Biochemist: The target is the small subunit of exodeoxyribonuclease 7 from Lactobacillales. Its site is a helical surface of hydrophobic side chains bordered by charged ones, and the binder is a 94-residue minibinder.

Target sequence: MAKKTLKFEEAMSALEQIVRQLESGNVPLDEALDKFKEGMELSQFCNETLTKAEETVRAMITVNAEGKEA

Starting binder: SRAELRAAIARFKAAVRKLLDEGGFSPAERAIILKKAKLPILLMRLRFQVVKVGEFLAEAKRKYGAAMSPAERKRLDEMLQIIEDVLDQMERNQ

Here is the predicted structure of the unmutated complex.
Amino acid sequence: MAKKTLKFEEAMSALEQIVRQLESGNVPLDEALDKFKEGMELSQFCNETLTKAEETVRAMITVNAEGKEA
Amino acid sequence: SRAELRAAIARFKAAVRKLLDEGGFSPAERAIILKKAKLPILLMRLRFQVVKVGEFLAEAKRKYGAAMSPAERKRLDEMLQIIEDVLDQMERNQ
């Protein structure tokens, strides 16, 4: 958790920095395209991590809902 | 548009808030959900920038493509391909 949390937090922070830089409007076109690709790579990593965590949480929620839904 | 982006973000935040209020999650689960909810918001903001640049490039190709050198057109087409690839990835992750 701690090691995965550090990688995830770093990837999220890097993605946010990319987004903020792009939103500033000060990024040259070629650099913006590189940042789009970097942003998607970071997003894919983050999404994979979230998918694993969501499967765990979904299993907990589904079991509780099915047990209580009756 | 930027107004539509802000509205979409606000609706997503409201949906996350409702989920947390109704879901019966532990404090640790709530913290994880909130932290992870940031990713879709960042992706909406990123997508807006990708679309904006893509529209600029597509317009430039339509208006000036015939007057561009072969090298400039090739570069423009390569840039448009990057945009399309990124948008396709975003659609698959949505």

How do they meet?

Structural biologist: Binder helix 2 runs along target F8, M12, L15, V19, F36 and L50, while helix 3 covers target L29, L33 and M40. All structures and binding outcomes here are computed, not measured. Each round is compared with the reference, the best design so far.

Biochemist: The opening substitutions in the binder are L to F at positions 39 and 42, and I to V at position 83. What happens?

Structural biologist: L39 rests against target M12, C46, N47 and L50, L42 against target L15 and E16, and I83 against target L33 and F36. Computed binding goes down sharply. No reliable pose emerges, so crowding by the rings is only a guess. The starting design remains the reference.

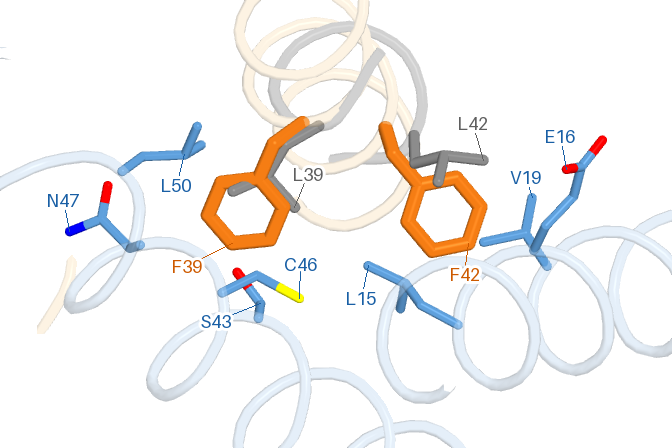
L to F at positions 39 and 42, overlaid on the reference pose, with old side chains gray, new ones orange and target residues, including L15 and C46, blue. These views use one predicted model apiece and draw its polar contacts as dashes; the discussion ignores those that don't recur across predictions.

Biochemist: What about K to E at position 38 with Q to I at position 49?

Structural biologist: K38 grazes target M12, and Q49 lies against target L22 and E23. The pair is expected to enhance affinity and becomes the reference. E38 still only grazes M12, but I49 keeps the earlier contacts and adds target F36, which binder L46 now also meets. Extending that hydrophobic cluster probably helps, though neither substitution is tested alone.

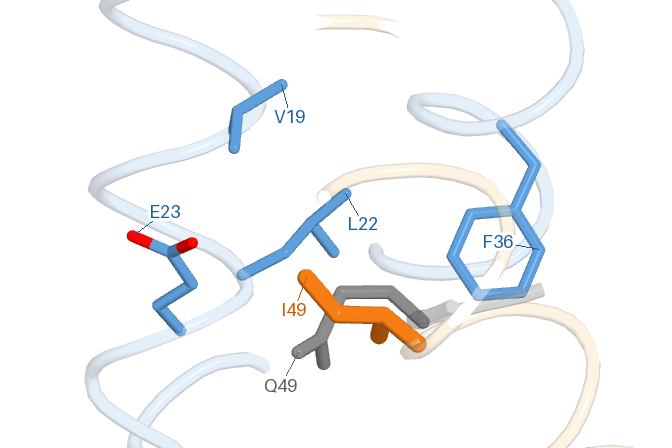
Q to I at position 49, with target V19, L22, E23 and F36.

Biochemist: And A to E at positions 28 and 31?

Structural biologist: Neither alanine, both in helix 2, touches the target consistently. Computed binding is essentially unchanged. The glutamates make no lasting contact either, presumably facing solvent, and are not kept.

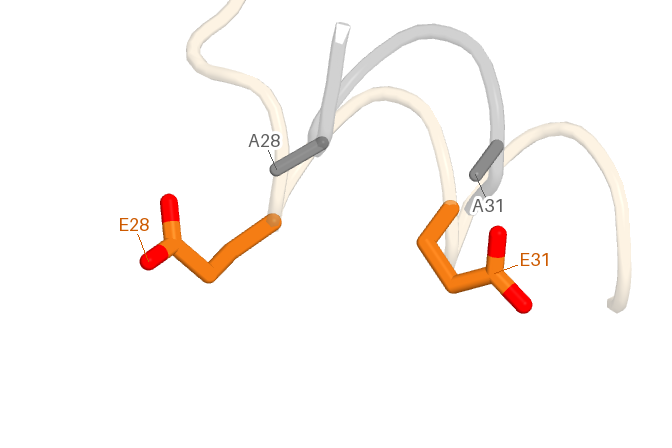
A to E at positions 28 and 31, with no target residue close enough to draw.

Biochemist: Suppose those two come with K to Q at position 35?

Structural biologist: K35 lies on target F8. The modelled interaction gets much weaker. Q35 still meets F8, E28 stays free, and binder Q89 gains target M40, but E31 now sits near target E9, a like charge. Since the glutamates alone are neutral, losing the lysine is implicated, at least in their company. Its positive charge may offset repulsion from E9.

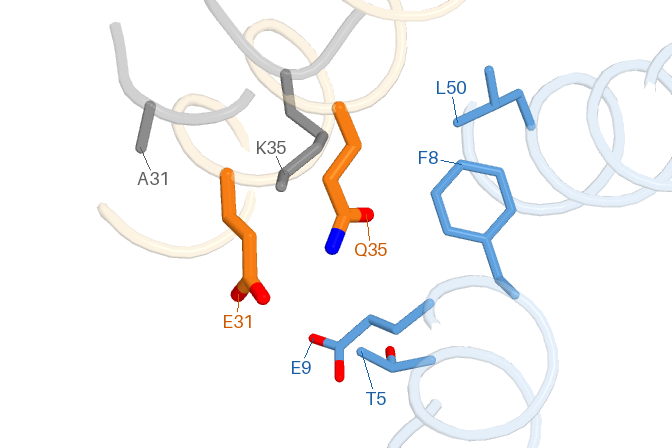
K to Q at position 35 and A to E at position 31, with target F8, E9 and L50.

Biochemist: Next is L to Y at position 42, I to M at position 82 and Q to F at position 89.

Structural biologist: L42 contacts target L15 and E16, I82 contacts target L33 and K37, and Q89 brushes target M40. This set is expected to reduce affinity greatly. The complex has no dependable arrangement; added aromatic bulk might fit poorly, but no single culprit is identifiable.

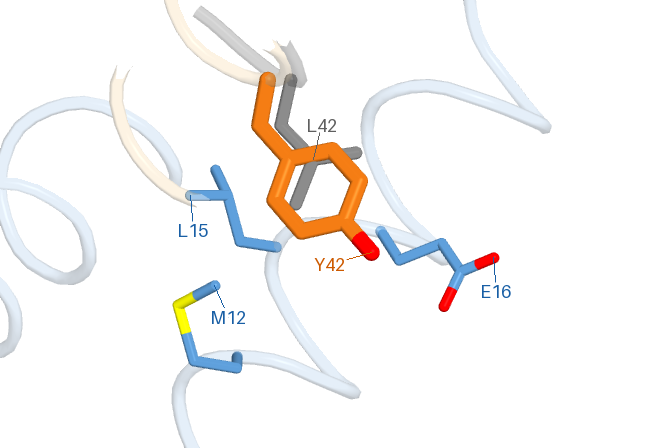
L to Y at position 42, with target M12, L15 and E16.

Biochemist: How about K to H at position 35, R to A at position 45 and I to S at position 83?

Structural biologist: K35 touches target F8, and I83 target L33 and F36. R45 lies on target V19, near R20, and forms a salt bridge with target E23. Computed binding goes far down, leaving no trustworthy pose. Removing a charge pair while putting a polar group into a hydrophobic patch is a plausible cause.

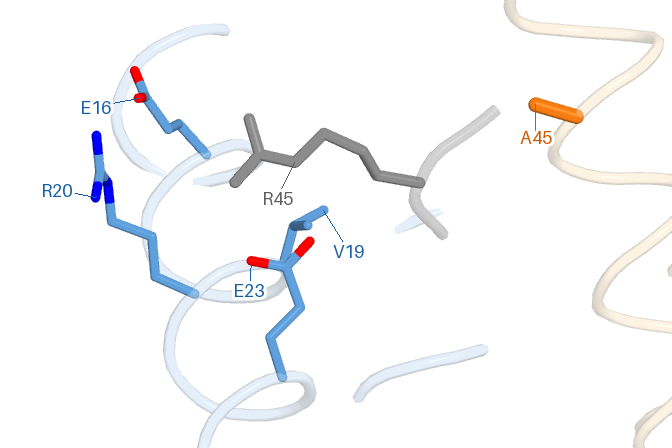
R to A at position 45, overlaid on the reference pose, with target V19, R20 and E23.

Biochemist: Then A to E at position 31, P to K at position 40 and A to K at position 60?

Structural biologist: All three sit in helix 2 without steady target contact. The modelled interaction gets stronger, making this the reference. The new residues also stay off the target, yet binder A28, I32 and K35 gain target V57, E54 and L50, respectively. Proline disrupts helical hydrogen bonding, so replacing it may let the helix's early turns settle onto the target, although this round does not isolate that effect.

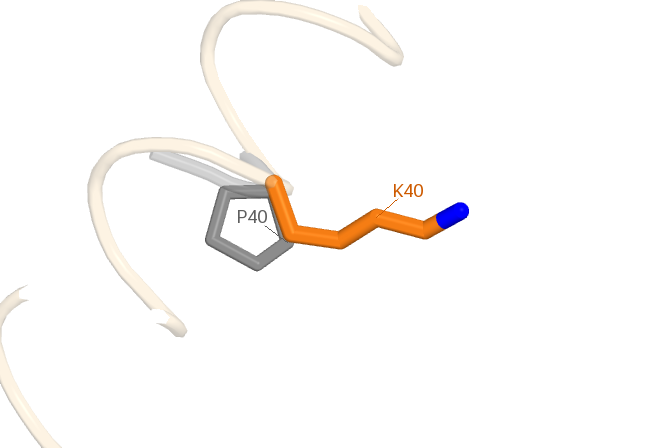
P to K at position 40, with no target residue near enough to show.

Biochemist: What follows from L to R at position 39 and V to L at position 86?

Structural biologist: L39 nestles among target M12, S43, C46 and N47, and V86 touches target M40. A large reduction in affinity is expected, and the binder cannot be placed reliably. Burying a long, charged arginine is the likelier problem, though the larger leucine could contribute.

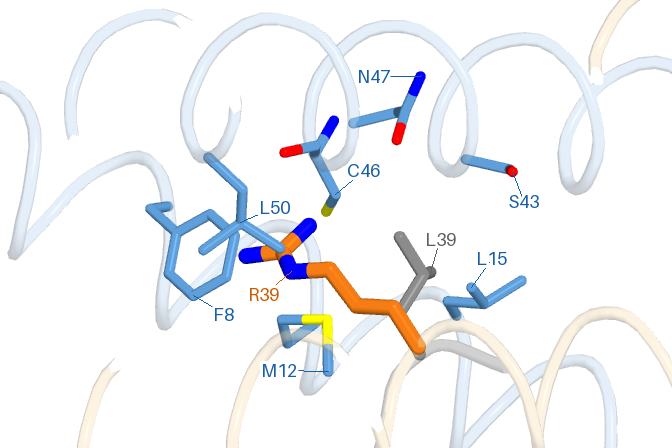
L to R at position 39, overlaid on the reference pose, with target M12, S43, C46 and N47.

Biochemist: Take E to D at position 29, K to M at position 36 and R to H at position 45.

Structural biologist: E29 meets target V57 and I61. K36 and R45 lie on target L50 and V19 and pair with target E54 and E23, respectively. Computed binding goes down steeply. The binder shifts, putting D29 on target M60, M36 on target V57 and H45 on target M12, while binder A28 and I32 lose contacts. The two salt bridges may help hold the helix in register.

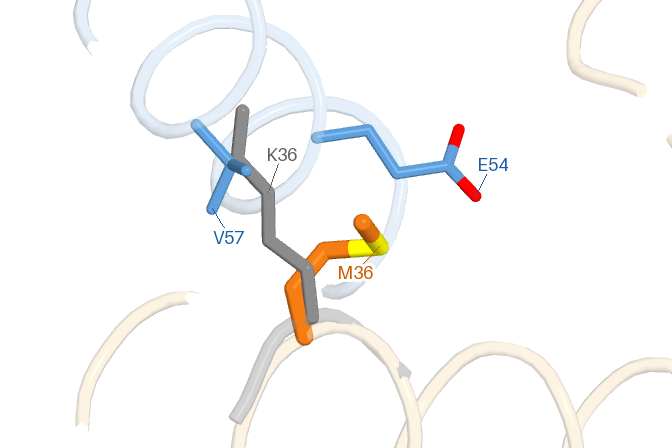
K to M at position 36, with the reference binder overlaid on the new pose beside target E54 and V57.

Biochemist: And S to D at position 26, I to E at position 32 and Q to Y at position 89?

Structural biologist: S26, in a loop, skims target V57 and I61; I32 covers target A53, E54 and V57; Q89 meets target M40. The modelled interaction gets far weaker. In a shifted pose, D26 is free, E32 meets target M60, and Y89 touches target N47 and hydrogen-bonds to T51. Binder K36 loses its salt bridge. Glutamate probably suits the largely nonpolar patch beside acidic E54 badly.

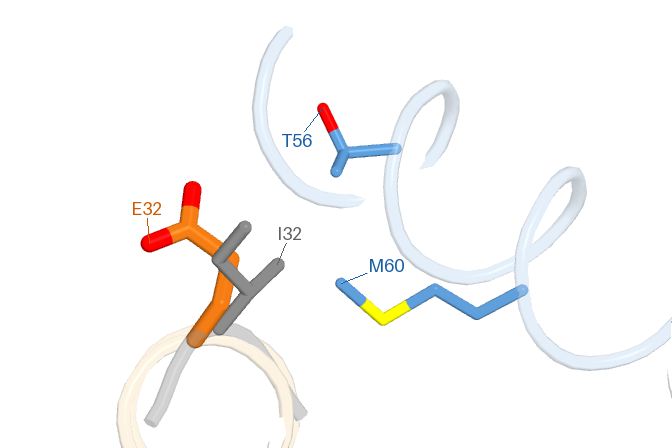
I to E at position 32, with the reference binder overlaid on the new pose beside target T56 and M60.

Biochemist: What of L to V at position 42, Q to M at position 89 and N to D at position 93?

Structural biologist: L42 touches target L15 and E16, while Q89 and, faintly, N93 touch target M40. Predicted affinity holds about level, so the reference stands. V42 meets target L15 and V19, M89 keeps M40, D93 remains peripheral, and binder R45 gains a salt bridge to target E16. A smaller aliphatic residue seems acceptable at position 42.

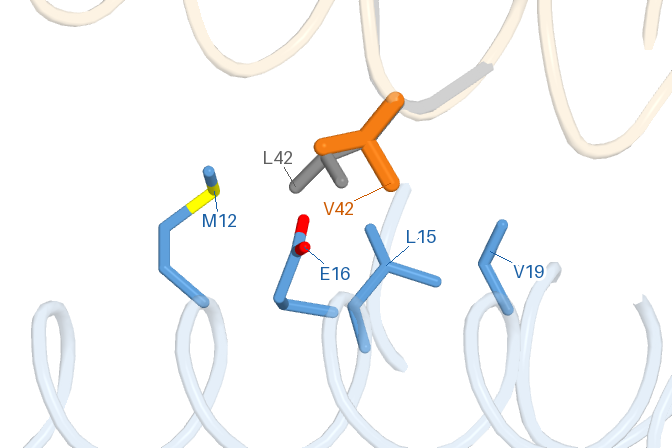
L to V at position 42, with target M12, L15, E16 and V19.

Biochemist: Now F to R at position 25, L to F at position 42 and V to R at position 50?

Structural biologist: F25 is a loop residue off the interface, L42 sits on target L15 and E16, and V50 on target F36. Computed binding goes down heavily. R25 stays clear, F42 adds target M12 and V19, and R50 still touches F36, so the contacts do not explain it. Charge against that aromatic ring, or crowding at position 42, could be costly.

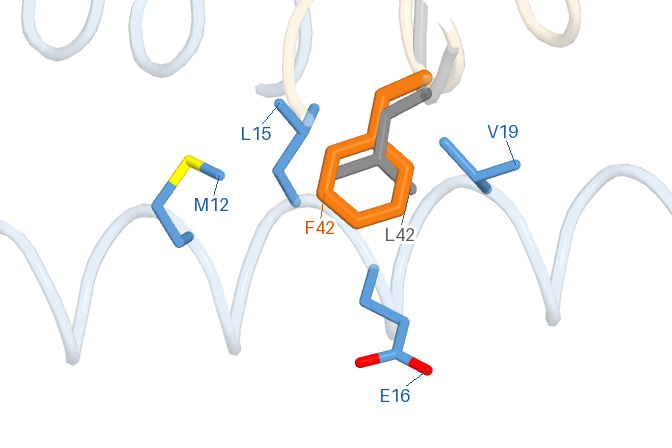
L to F at position 42, with target M12, L15, E16 and V19.

Biochemist: What does I to V at positions 82 and 83 do?

Structural biologist: Both isoleucines touch target L33, with I82 also on target K37 and I83 on target F36. The modelled interaction is about as strong as before, and the reference stays. V82 keeps its partners, while V83 only grazes L33. Helix 3 apparently tolerates modest trimming here.

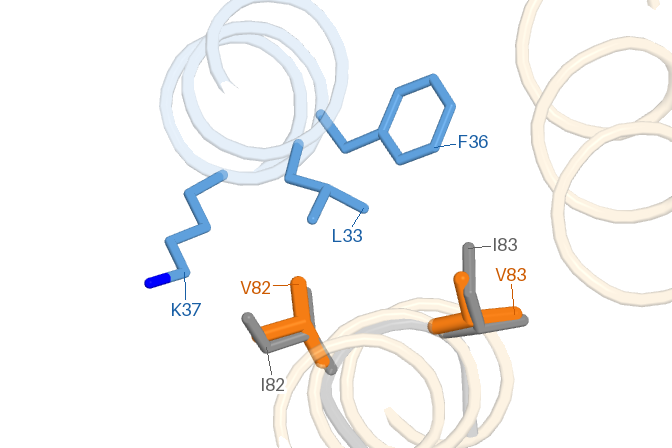
I to V at positions 82 and 83, with target L33, F36 and K37.

Biochemist: And K to F at position 35 with K to R at position 36?

Structural biologist: K35 lies on target F8 and L50 and pairs with target E9; K36 lies on L50 and pairs with target E54. Computed binding hardly moves, and neither is carried forward. F35 retains the packing, and R36 keeps both partners while adding a hydrogen bond to target T51. Position 35 therefore need not always be positive; aromatic packing or the arginine may compensate.

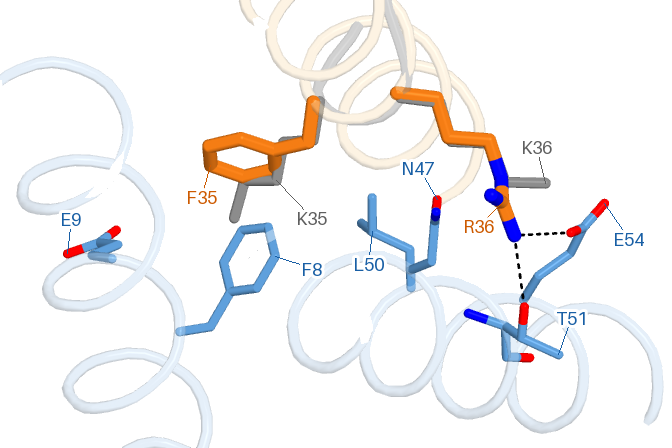
K to F at position 35 and K to R at position 36, with target F8, E9, L50, T51 and E54.

Biochemist: Consider K to Q at position 36, L to K at position 42 and M to L at position 79.

Structural biologist: K36 engages target L50 and E54, L42 target L15 and E16, and M79 target L29 and L33. These are expected to reduce affinity substantially. The binder adopts a different pose, with Q36 on target V57, K42 on target F8 and L50, and L79 on target L33, F36 and K37. Losing a salt bridge while charging a hydrophobic position probably undermines the earlier arrangement.

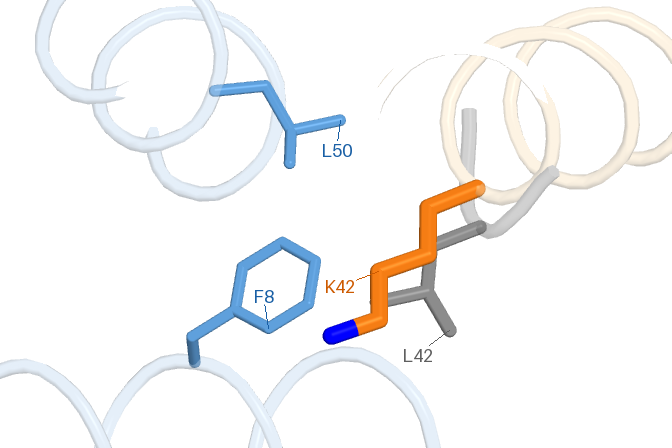
L to K at position 42, with the reference binder overlaid on the new pose beside target F8 and L50.

Biochemist: What about E to R at position 29 and I to A at position 32?

Structural biologist: E29 rests on target V57 and I61, and I32 on target A53, E54 and V57. The modelled interaction becomes much weaker, with no convincing placement. Alanine may be too small to cover that patch, though the charge reversal could also matter.

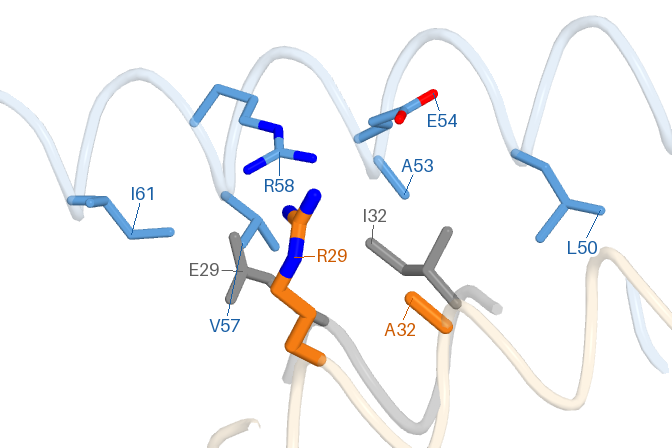
I to A at position 32 and E to R at position 29, overlaid on the reference pose, with target A53, E54, V57 and I61.

Biochemist: Which design comes out best overall?

Structural biologist: The reference from round seven, whose predicted binding is far stronger than the starting design's. It carries K to E at position 38, Q to I at position 49, A to E at position 31, P to K at position 40 and A to K at position 60.

Final binder: SRAELRAAIARFKAAVRKLLDEGGFSPAEREIILKKAELKILLMRLRFIVVKVGEFLAEKKRKYGAAMSPAERKRLDEMLQIIEDVLDQMERNQ

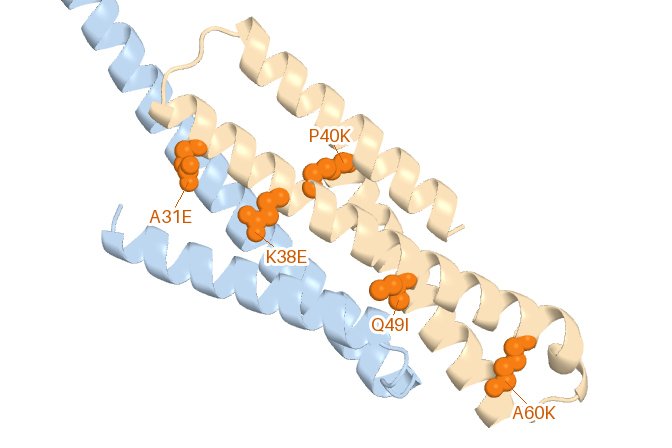
The final complex, with the target pale blue, the binder pale orange and side chains that differ from the start as orange spheres.

Biochemist: So what does this target want from a binder?

Structural biologist: The predictions favor a proline-free middle of helix 2 and an aliphatic face: binder I32 on target V57, L39 between target M12 and C46, leucine or valine at position 42 on target L15, and L46, I49, V50 and V53 around target F36. Helix 3 adds nonpolar cover for target L33 and M40, with valine tolerated at binder positions 82 and 83.

At the edges, they favor lysine or arginine at binder position 36 for target E54, arginine at 45 for target E23, and lysine or phenylalanine at 35 for target F8. They disfavor designs with charge at binder positions 32, 39, 42 or 50, aromatics at 39 or 42, alanine at 32 or serine at 83, though each of those warnings rests on combined substitutions.